Reading a Binder Interface: Substitutions Against a LuxR Family Protein

The target is a bacterial regulatory protein of the LuxR family, from Lacipirellulaceae; the stretch shown may be one domain of it.

Target sequence: MPLDSSSQASLAESYVLIVSADGTCVLHPRVPEYVGQKPWEWCTSEDSEACREAFVQACMFRKESQFITHMRYDGRIFKLSMHLYPLGEGGQVLCSYHRVFEGELTRRERHVLALIAGGADAKQTADALGISPSTVRDYIAGIKRKLHVVTQEGFTLAAHHFGLSRTPEEV

Starting binder sequence: SRLEKVKKKLIKMERYFERGLEDFRKSDGGSPEEKIKKYEDPYEKFQEMLKEFAKEFREEFEEDEEEEEQ

This is the structural model for those sequences.
Amino acid sequence: MPLDSSSQASLAESYVLIVSADGTCVLHPRVPEYVGQKPWEWCTSEDSEACREAFVQACMFRKESQFITHMRYDGRIFKLSMHLYPLGEGGQVLCSYHRVFEGELTRRERHVLALIAGGADAKQTADALGISPSTVRDYIAGIKRKLHVVTQEGFTLAAHHFGLSRTPEEV
Amino acid sequence: SRLEKVKKKLIKMERYFERGLEDFRKSDGGSPEEKIKKYEDPYEKFQEMLKEFAKEFREEFEEDEEEEEQ
Repeated sequence: MPLDSSSQASLAESYVLIVSADGTCVLHPRVPEYVGQKPWEWCTSEDSEACREAFVQACMFRKESQFITHMRYDGRIFKLSMHLYPLGEGGQVLCSYHRVFEGELTRRERHVLALIAGGADAKQTADALGISPSTVRDYIAGIKRKLHVVTQEGFTLAAHHFGLSRTPEEV
Repeated sequence: SRLEKVKKKLIKMERYFERGLEDFRKSDGGSPEEKIKKYEDPYEKFQEMLKEFAKEFREEFEEDEEEEEQ
């Protein structure tokens, strides 16, 4: 078993793995326990067959792909971006996946997120926004609940998602 | 073995990605908001790195097959 992830960490920042030609995981550096399993078996029932089909296309037909899927992890369901990079005629495929953040943050929540992700602590954030540290802690708790984020790395990745992706008028 | 070499490289790439996030957080690059605006999308960079790894892997595999045939 890896470290106790049920109480301490969100889904990690990213995962990489390699599957053999039949889709069996042969290498998973962060979660060695997954070796011998098929990645589509980690998906929700709704997504499992589409995920399997993507792996078949990558392994048998060397088709690179990127798709959204959902996986069960630590009693929760996470939305993921999954990327398949064929490794050649042997049918092996490099797979990478990482969480996709969902939901909406208020303008103030996004501001708090940006400050925390950029390295400010709660007091510094409170001073920058002209509010109390207690109010900042409430915003942080709300952000954690909405995004399922607990690590500083997770906050940084979420800040990029909401900071970069929420300028749709510029896109 | 080839698989063990690949494992070591994947671990290094994962650590490089994580170190980049930590270095960003601790950098002295102005206000937190300015730092966020300047920081490249770490997932896009990581995917580019993995794609290049897969390309190099394929080229190496093709070279090995040519040597075996000869």

Both the structures and the outcomes below are computed from predicted complexes and judged at the binding interface; nothing here is measured.

The starting binder is the first current lead. In its first helix, Phe17 packs against the target's Glu13 and Leu157. Near the end of its third helix, Glu65 has no steady contact with the target. What happens in a variant that combines Phe17 to Leu with Glu65 to Pro?

Result: The variant underperforms the current lead in silico, so the lead stays as it is. Leu17 only grazes the target's Ser14, and Pro65 is as detached as Glu65 was. Nearby, the binder's Leu21 loses its packing on Leu157, and Tyr43 loses a hydrogen bond to the backbone of Glu13. A likely reason is that leucine, smaller than phenylalanine and without its ring, fills less of this site, though the pairing leaves the share of Pro65 open.

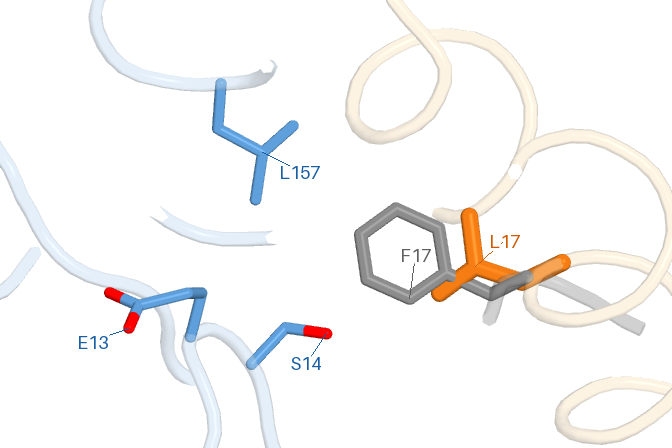
Close-up of Phe17 to Leu with the target's Glu13, Ser14 and Leu157; the old side chain is gray, the new one orange and the target's residues blue. Only one of the repeated predictions is pictured each time, with dashes for its possible hydrogen bonds; the text follows the consensus of the predictions, so the two can differ.

The next variant changes two other places in the same lead. Arg25, late in the first helix, packs on the target's Gln152. Pro42, at the start of the third helix, packs on the target's Leu157 and His160. How do Arg25 to Tyr and Pro42 to Asn fare together?

Result: A predicted loss, and neither substitution is kept. Tyr25 does well on paper: it packs on Gln152 and Thr156 and hydrogen-bonds to Thr156. Asn42, however, has no steady contact, and the binder's Phe17 and Leu21 both lose their packing on Leu157. Asparagine is polar and offers little nonpolar surface to a leucine, which may outweigh the gains at position 25.

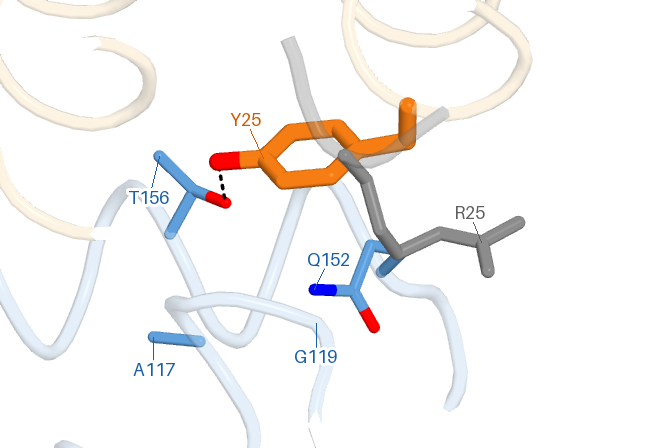
Close-up of Arg25 to Tyr with the target's Ala117, Gly119, Gln152 and Thr156.

Leu3, near the start of the binder's first helix, packs on the target's Leu27. Tyr43, in the third helix, packs on the target's His98 and Leu157, and its side chain hydrogen-bonds to the backbone of Glu13. Does the lead improve with Leu3 to Phe and Tyr43 to Phe?

Result: In silico, this variant falls behind the current lead, which remains unchanged. Phe3 keeps Leu27 and adds the target's Val26, while Phe43 keeps its packing on His98 and Leu157 but not the hydrogen bond. Phenylalanine has no hydroxyl group, which accounts for the missing bond, though not necessarily for the whole loss. The binder's Phe17 also lets go of Leu157.

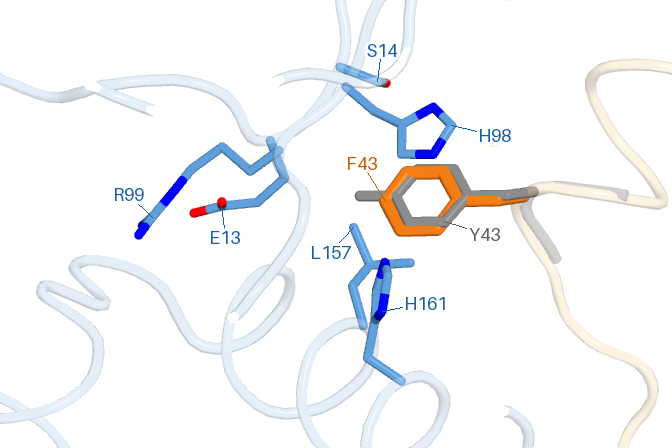
Close-up of Tyr43 to Phe with the target's Glu13, Ser14, His98, Arg99, Leu157 and His161.

Position 25 returns with a different side chain. Arg25 still packs on the target's Gln152, and Tyr39, in the loop before the third helix, packs on the target's His160 while its backbone hydrogen-bonds to the same residue. What do Arg25 to Gln and Tyr39 to Met do?

Result: The variant outperforms the current lead in silico and replaces it, so Gln25 and Met39 are carried forward. Gln25 hydrogen-bonds to the target's Thr156. Met39 keeps both contacts with His160 and also packs on Thr156. Methionine's nonpolar side chain plausibly suits this packing, but the two substitutions arrive together and neither can claim the gain alone.

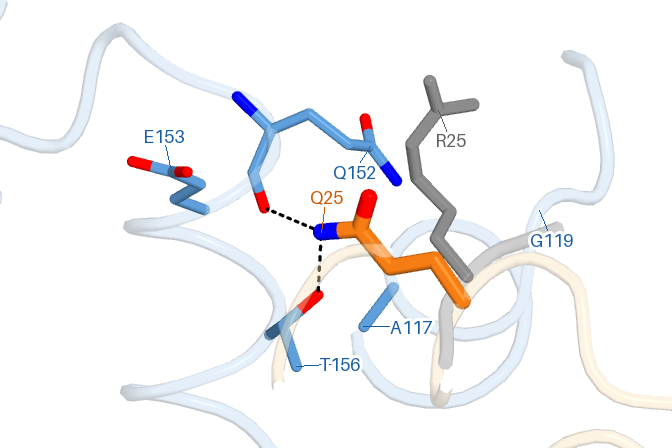
Close-up of Arg25 to Gln with the target's Ala117, Gly119, Gln152, Glu153 and Thr156.

In the new lead, Ile36, in the binder's second helix, packs on the target's Ala114 and Ala159, and Tyr43 packs on the target's His98 and Leu157. What is the effect of Ile36 to Phe with Tyr43 to Asn?

Result: Practically none; the variant is predicted to be level with the current lead, which stays. Phe36 packs on Ala159, His160, Leu164 and Ser165 of the target, while Asn43 keeps only His98. The larger ring at position 36 may offset the nonpolar surface given up at position 43. Small shifts elsewhere, such as the loss of Met39's backbone hydrogen bond to His160, do not move the balance visibly.

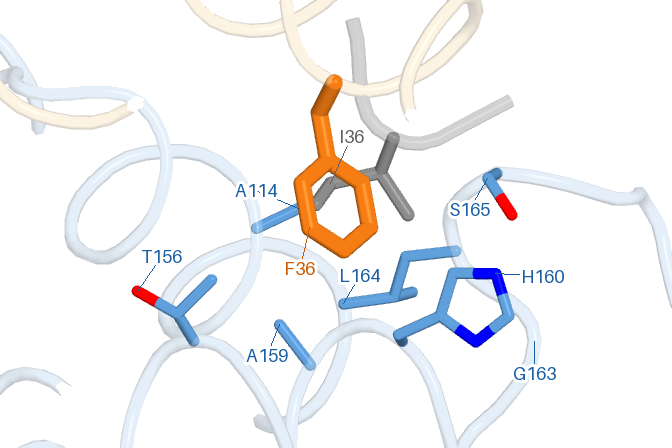
Close-up of Ile36 to Phe with the target's Ala114, Thr156, Ala159, His160, Gly163, Leu164 and Ser165.

Leu10, in the middle of the binder's first helix, sits among the target's Val16, Ile18, Leu27, Pro29 and Leu94. Glu33, in the second helix, packs on and hydrogen-bonds to the target's His111. Can the lead take Leu10 to Gln and Glu33 to Tyr?

Result: A large predicted loss, and the lead is kept. The prediction does not settle on a trustworthy placement for the variant, so there are no new contacts to interpret. A plausible cause is the polar glutamine placed among mostly nonpolar target residues, but Tyr33 changes at the same time and cannot be cleared.

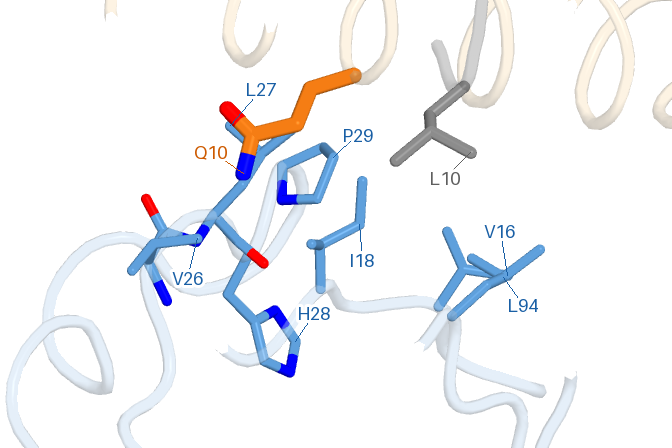
Close-up of Leu10 to Gln, with the variant laid onto the earlier design's pose, and the target's Val16, Ile18, Val26, Leu27, His28, Pro29 and Leu94.

Ile11, in the binder's first helix, packs on the target's Pro29. Phe57, in the third helix, packs on the target's Leu87. How does the lead respond to Ile11 to Val and Phe57 to Ser?

Result: With a predicted gain, this variant becomes the current lead, and Val11 and Ser57 are carried forward. Val11 still packs on Pro29. Ser57 still packs on Leu87 and now hydrogen-bonds to the backbone of the target's Gly88, something a phenylalanine side chain cannot do. That bond may help, although the binder's Phe17, Ala54 and Phe61 also pick up contacts, with the target's Ser14, Tyr85 and Gly88 respectively.

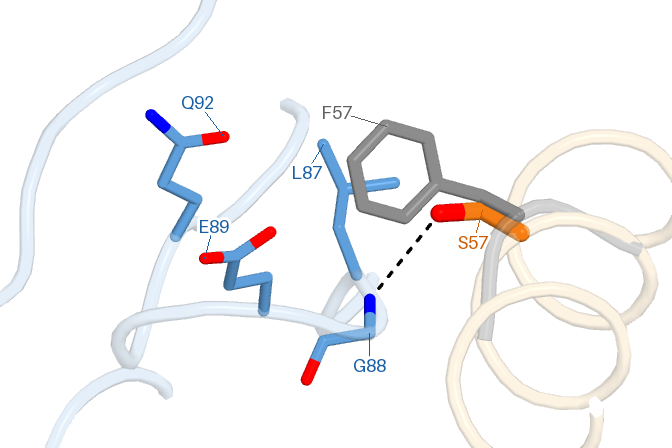
Close-up of Phe57 to Ser with the target's Leu87, Gly88, Glu89 and Gln92.

Phe17 now packs on the target's Glu13, Ser14 and Leu157. Gln47, in the third helix, packs on the target's His83 and hydrogen-bonds to His83, Tyr85 and Ser96. What follows from Phe17 to Tyr and Gln47 to Asp?

Result: The variant underperforms in silico, and the lead does not change. Tyr17 makes only light contact with the target's Ser14, Glu153 and Leu157. Asp47 still bonds to His83 and Tyr85 but no longer to Ser96, perhaps because aspartate is shorter than glutamine. Elsewhere, the binder's Glu14 loses its hydrogen bond to the backbone of Val16. The loss cannot be divided between the two positions.

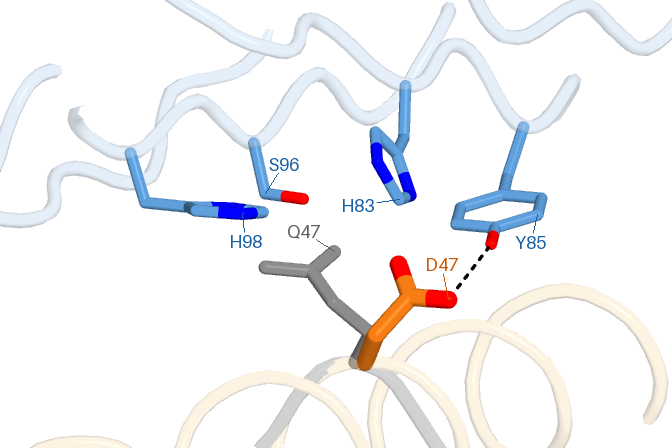
Close-up of Gln47 to Asp with the target's His83, Tyr85, Ser96 and His98.

Ile36 packs on the target's Ala159 in this lead, and Tyr43 has both its packing on His98 and Leu157 and its hydrogen bond to the backbone of Glu13. Where does a variant with Ile36 to Phe and Tyr43 to His land?

Result: Level with the current lead, by prediction, so nothing is carried forward. Phe36 spreads over the target's Ala114, Ala117, Gly118, Thr156 and Ala159. His43 keeps its packing on His98 and Leu157 but not the bond to Glu13. The bigger ring may make up for that missing bond; either way, more contacts do not amount to a better design here.

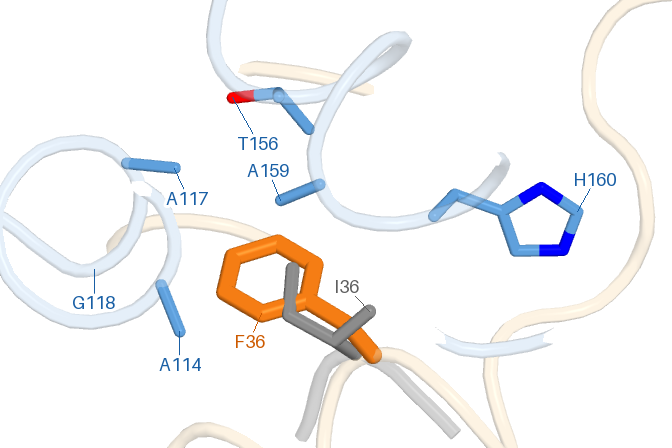
Close-up of Ile36 to Phe with the target's Ala114, Ala117, Gly118, Thr156, Ala159 and His160.

Lys7, in the binder's first helix, packs on the target's Leu27. Glu14, two turns along, forms a salt bridge with the target's Arg30, packs on Val16 and Arg30, and hydrogen-bonds to the backbone of Val16. What do Lys7 to Arg and Glu14 to Gly do to the lead?

Result: A predicted loss; Lys7 and Glu14 stay. Arg7 packs on Leu27 and adds the target's Pro29, but Gly14 has no steady contact at all. Glycine brings no charge to pair with Arg30, which is the likeliest source of the drop. The binder's Val11, Phe17 and Tyr43 each lose a contact as well.

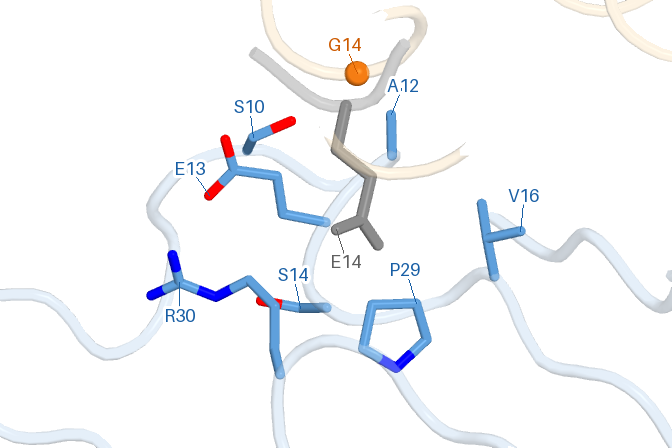
Close-up of Glu14 to Gly with the target's Ser10, Ala12, Glu13, Ser14, Val16, Pro29 and Arg30.

Pro32, at the start of the binder's second helix, packs on the target's Leu115 and Gly118. Tyr43 is as before, touching His98, Leu157 and the backbone of Glu13. Is there anything to gain from Pro32 to Tyr and Tyr43 to Val?

Result: Not by prediction: the variant trails the current lead, which stands. Tyr32 trades Leu115 for the target's Ala114 and Ala117 while keeping Gly118. Val43 holds on to His98 alone. Valine is smaller than tyrosine and has no hydroxyl, which fits the lost contacts at position 43, but Tyr32 may share in the result.

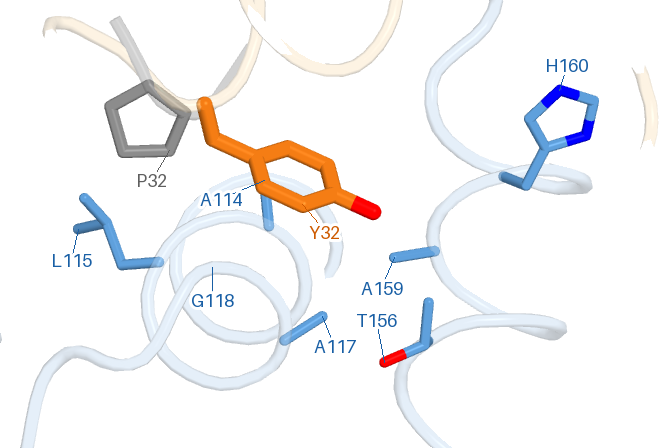
Close-up of Pro32 to Tyr with the target's Ala114, Leu115, Ala117, Gly118, Thr156, Ala159 and His160.

Ile36, still packed on the target's Ala159, is changed again, this time alongside Leu50 in the third helix, which packs on the target's Val16, Tyr85 and Leu94. How do Ile36 to Phe and Leu50 to Phe perform together?

Result: The predicted loss is large, and both original residues remain. The contacts do not explain it well: Phe36 packs on Ala114, Ala117, Ala159, His160 and Ser165, and Phe50 keeps all of its old partners and adds the target's Ser96. Since Phe36 is level with the lead in two other pairings, suspicion falls on the extra bulk of Phe50, without proof. The binder's Leu3, Leu10 and Glu14 do each lose a contact.

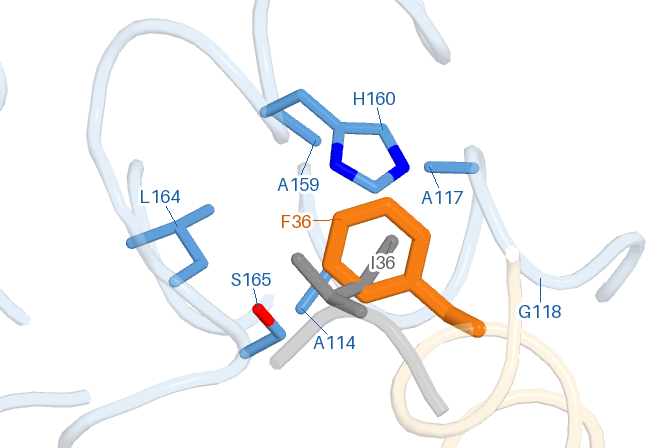
Close-up of Ile36 to Phe with the target's Ala114, Ala117, Gly118, Ala159, His160, Leu164 and Ser165.

Leu21, in the first helix, packs on the target's Glu153 and Leu157. Lys51, in the third, packs on the target's Glu64 and Tyr85 and forms a salt bridge with Glu64. What happens when both become histidine, Leu21 to His and Lys51 to His?

Result: The variant underperforms in silico, and the current lead is retained. His21 touches the same two residues as Leu21. His51 packs as Lys51 did, with a hydrogen bond to Glu64 in place of the salt bridge. Histidine is less dependably charged than lysine, so a weaker pairing with Glu64 is one plausible cause, though His21 is not ruled out.

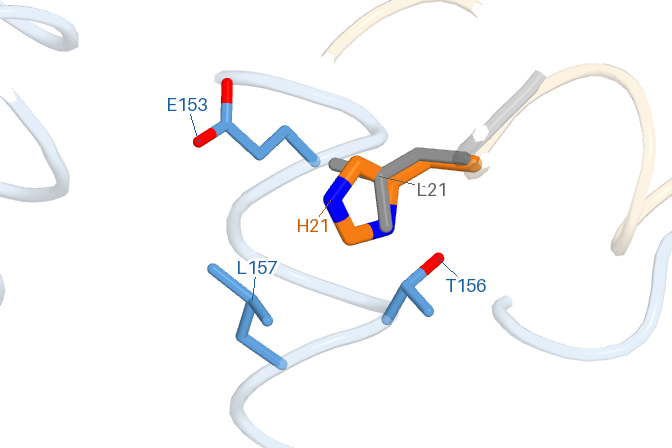
Close-up of Leu21 to His with the target's Glu153, Thr156 and Leu157.

Glu33 packs on and hydrogen-bonds to the target's His111. Phe61, toward the end of the third helix, packs on the target's Gly88 and Glu89. What is the outcome of Glu33 to Leu with Phe61 to Ala?

Result: No clear predicted change, and the lead is left alone. Leu33 gives up the hydrogen bond but packs on His111, Ala114, Leu115 and Leu164 of the target. Ala61 keeps only Gly88. The nonpolar packing gained by Leu33 may balance what is given up at both positions.

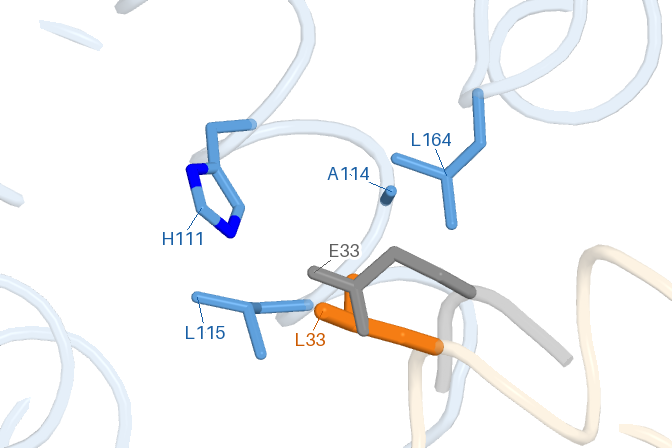
Close-up of Glu33 to Leu with the target's His111, Ala114, Leu115 and Leu164.

Lys7 packs on the target's Leu27, and Met39, in the loop, packs on the target's Thr156 and His160. How does the lead cope with Lys7 to Ile and Met39 to Asp?

Result: Badly, with a large predicted loss, so Lys7 and Met39 are kept. Ile7 packs on Leu27 just as Lys7 did, while Asp39 has no steady contact. Aspartate is charged and lacks methionine's nonpolar surface, which may explain much of the drop. The binder's Val11, Glu14 and Phe17 also lose packing.

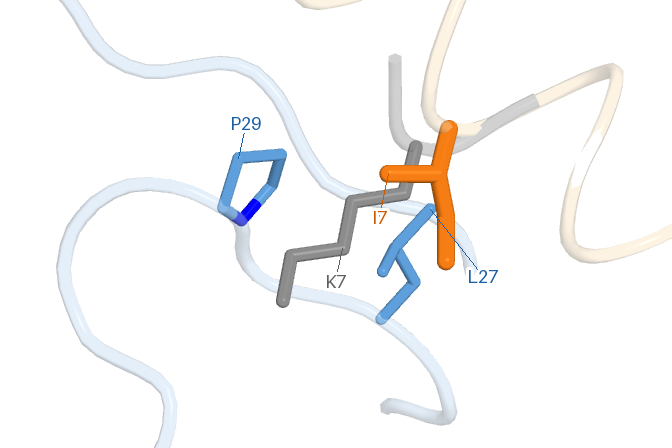
Close-up of Lys7 to Ile with the target's Leu27 and Pro29.

The overall best design is therefore the lead carrying Gln25, Met39, Val11 and Ser57, which is predicted to outperform the starting binder.

Final binder sequence: SRLEKVKKKLVKMERYFERGLEDFQKSDGGSPEEKIKKMEDPYEKFQEMLKEFAKESREEFEEDEEEEEQ

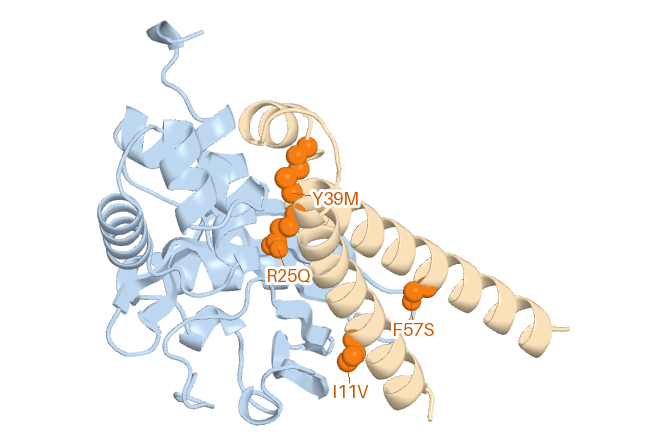
The whole final complex, with the target pale blue, the binder pale orange and the side chains that differ from the start shown as orange spheres.

What does this target want from a binder? The predictions favor a nonpolar core on the first and third helices, with Leu10 and Leu50 meeting the target's Val16 and Leu94. A polar residue at 10 and a bulkier ring at 50 both appear in variants with large losses. Phe17 is best left alone, since both leucine and tyrosine there come with losses and weaker contact. Around the target's Leu157 and His160, Pro42 and a nonpolar Met39 look favorable, and asparagine at 42 or aspartate at 39 looks risky.

Charge and polarity matter at particular spots. Glu14 suits the target's Arg30, and Lys51 suits Glu64. Gln47 serves the polar group of His83, Tyr85 and Ser96, while Ser57 can reach the backbone of Gly88. Gln25 bonds to Thr156, but Tyr25 does too in a losing pair, so that bond alone is no guarantee.

Other positions look more forgiving. Position 36 accepts phenylalanine in two level variants, and leucine at 33 with alanine at 61 also holds level. At position 43, asparagine and histidine hold level beside Phe36, while phenylalanine and valine appear in losing pairs, so tyrosine remains the cautious choice. Nearly all of these lessons come from paired substitutions, so each is a lead to test singly, and whether any of these designs truly binds is unknown.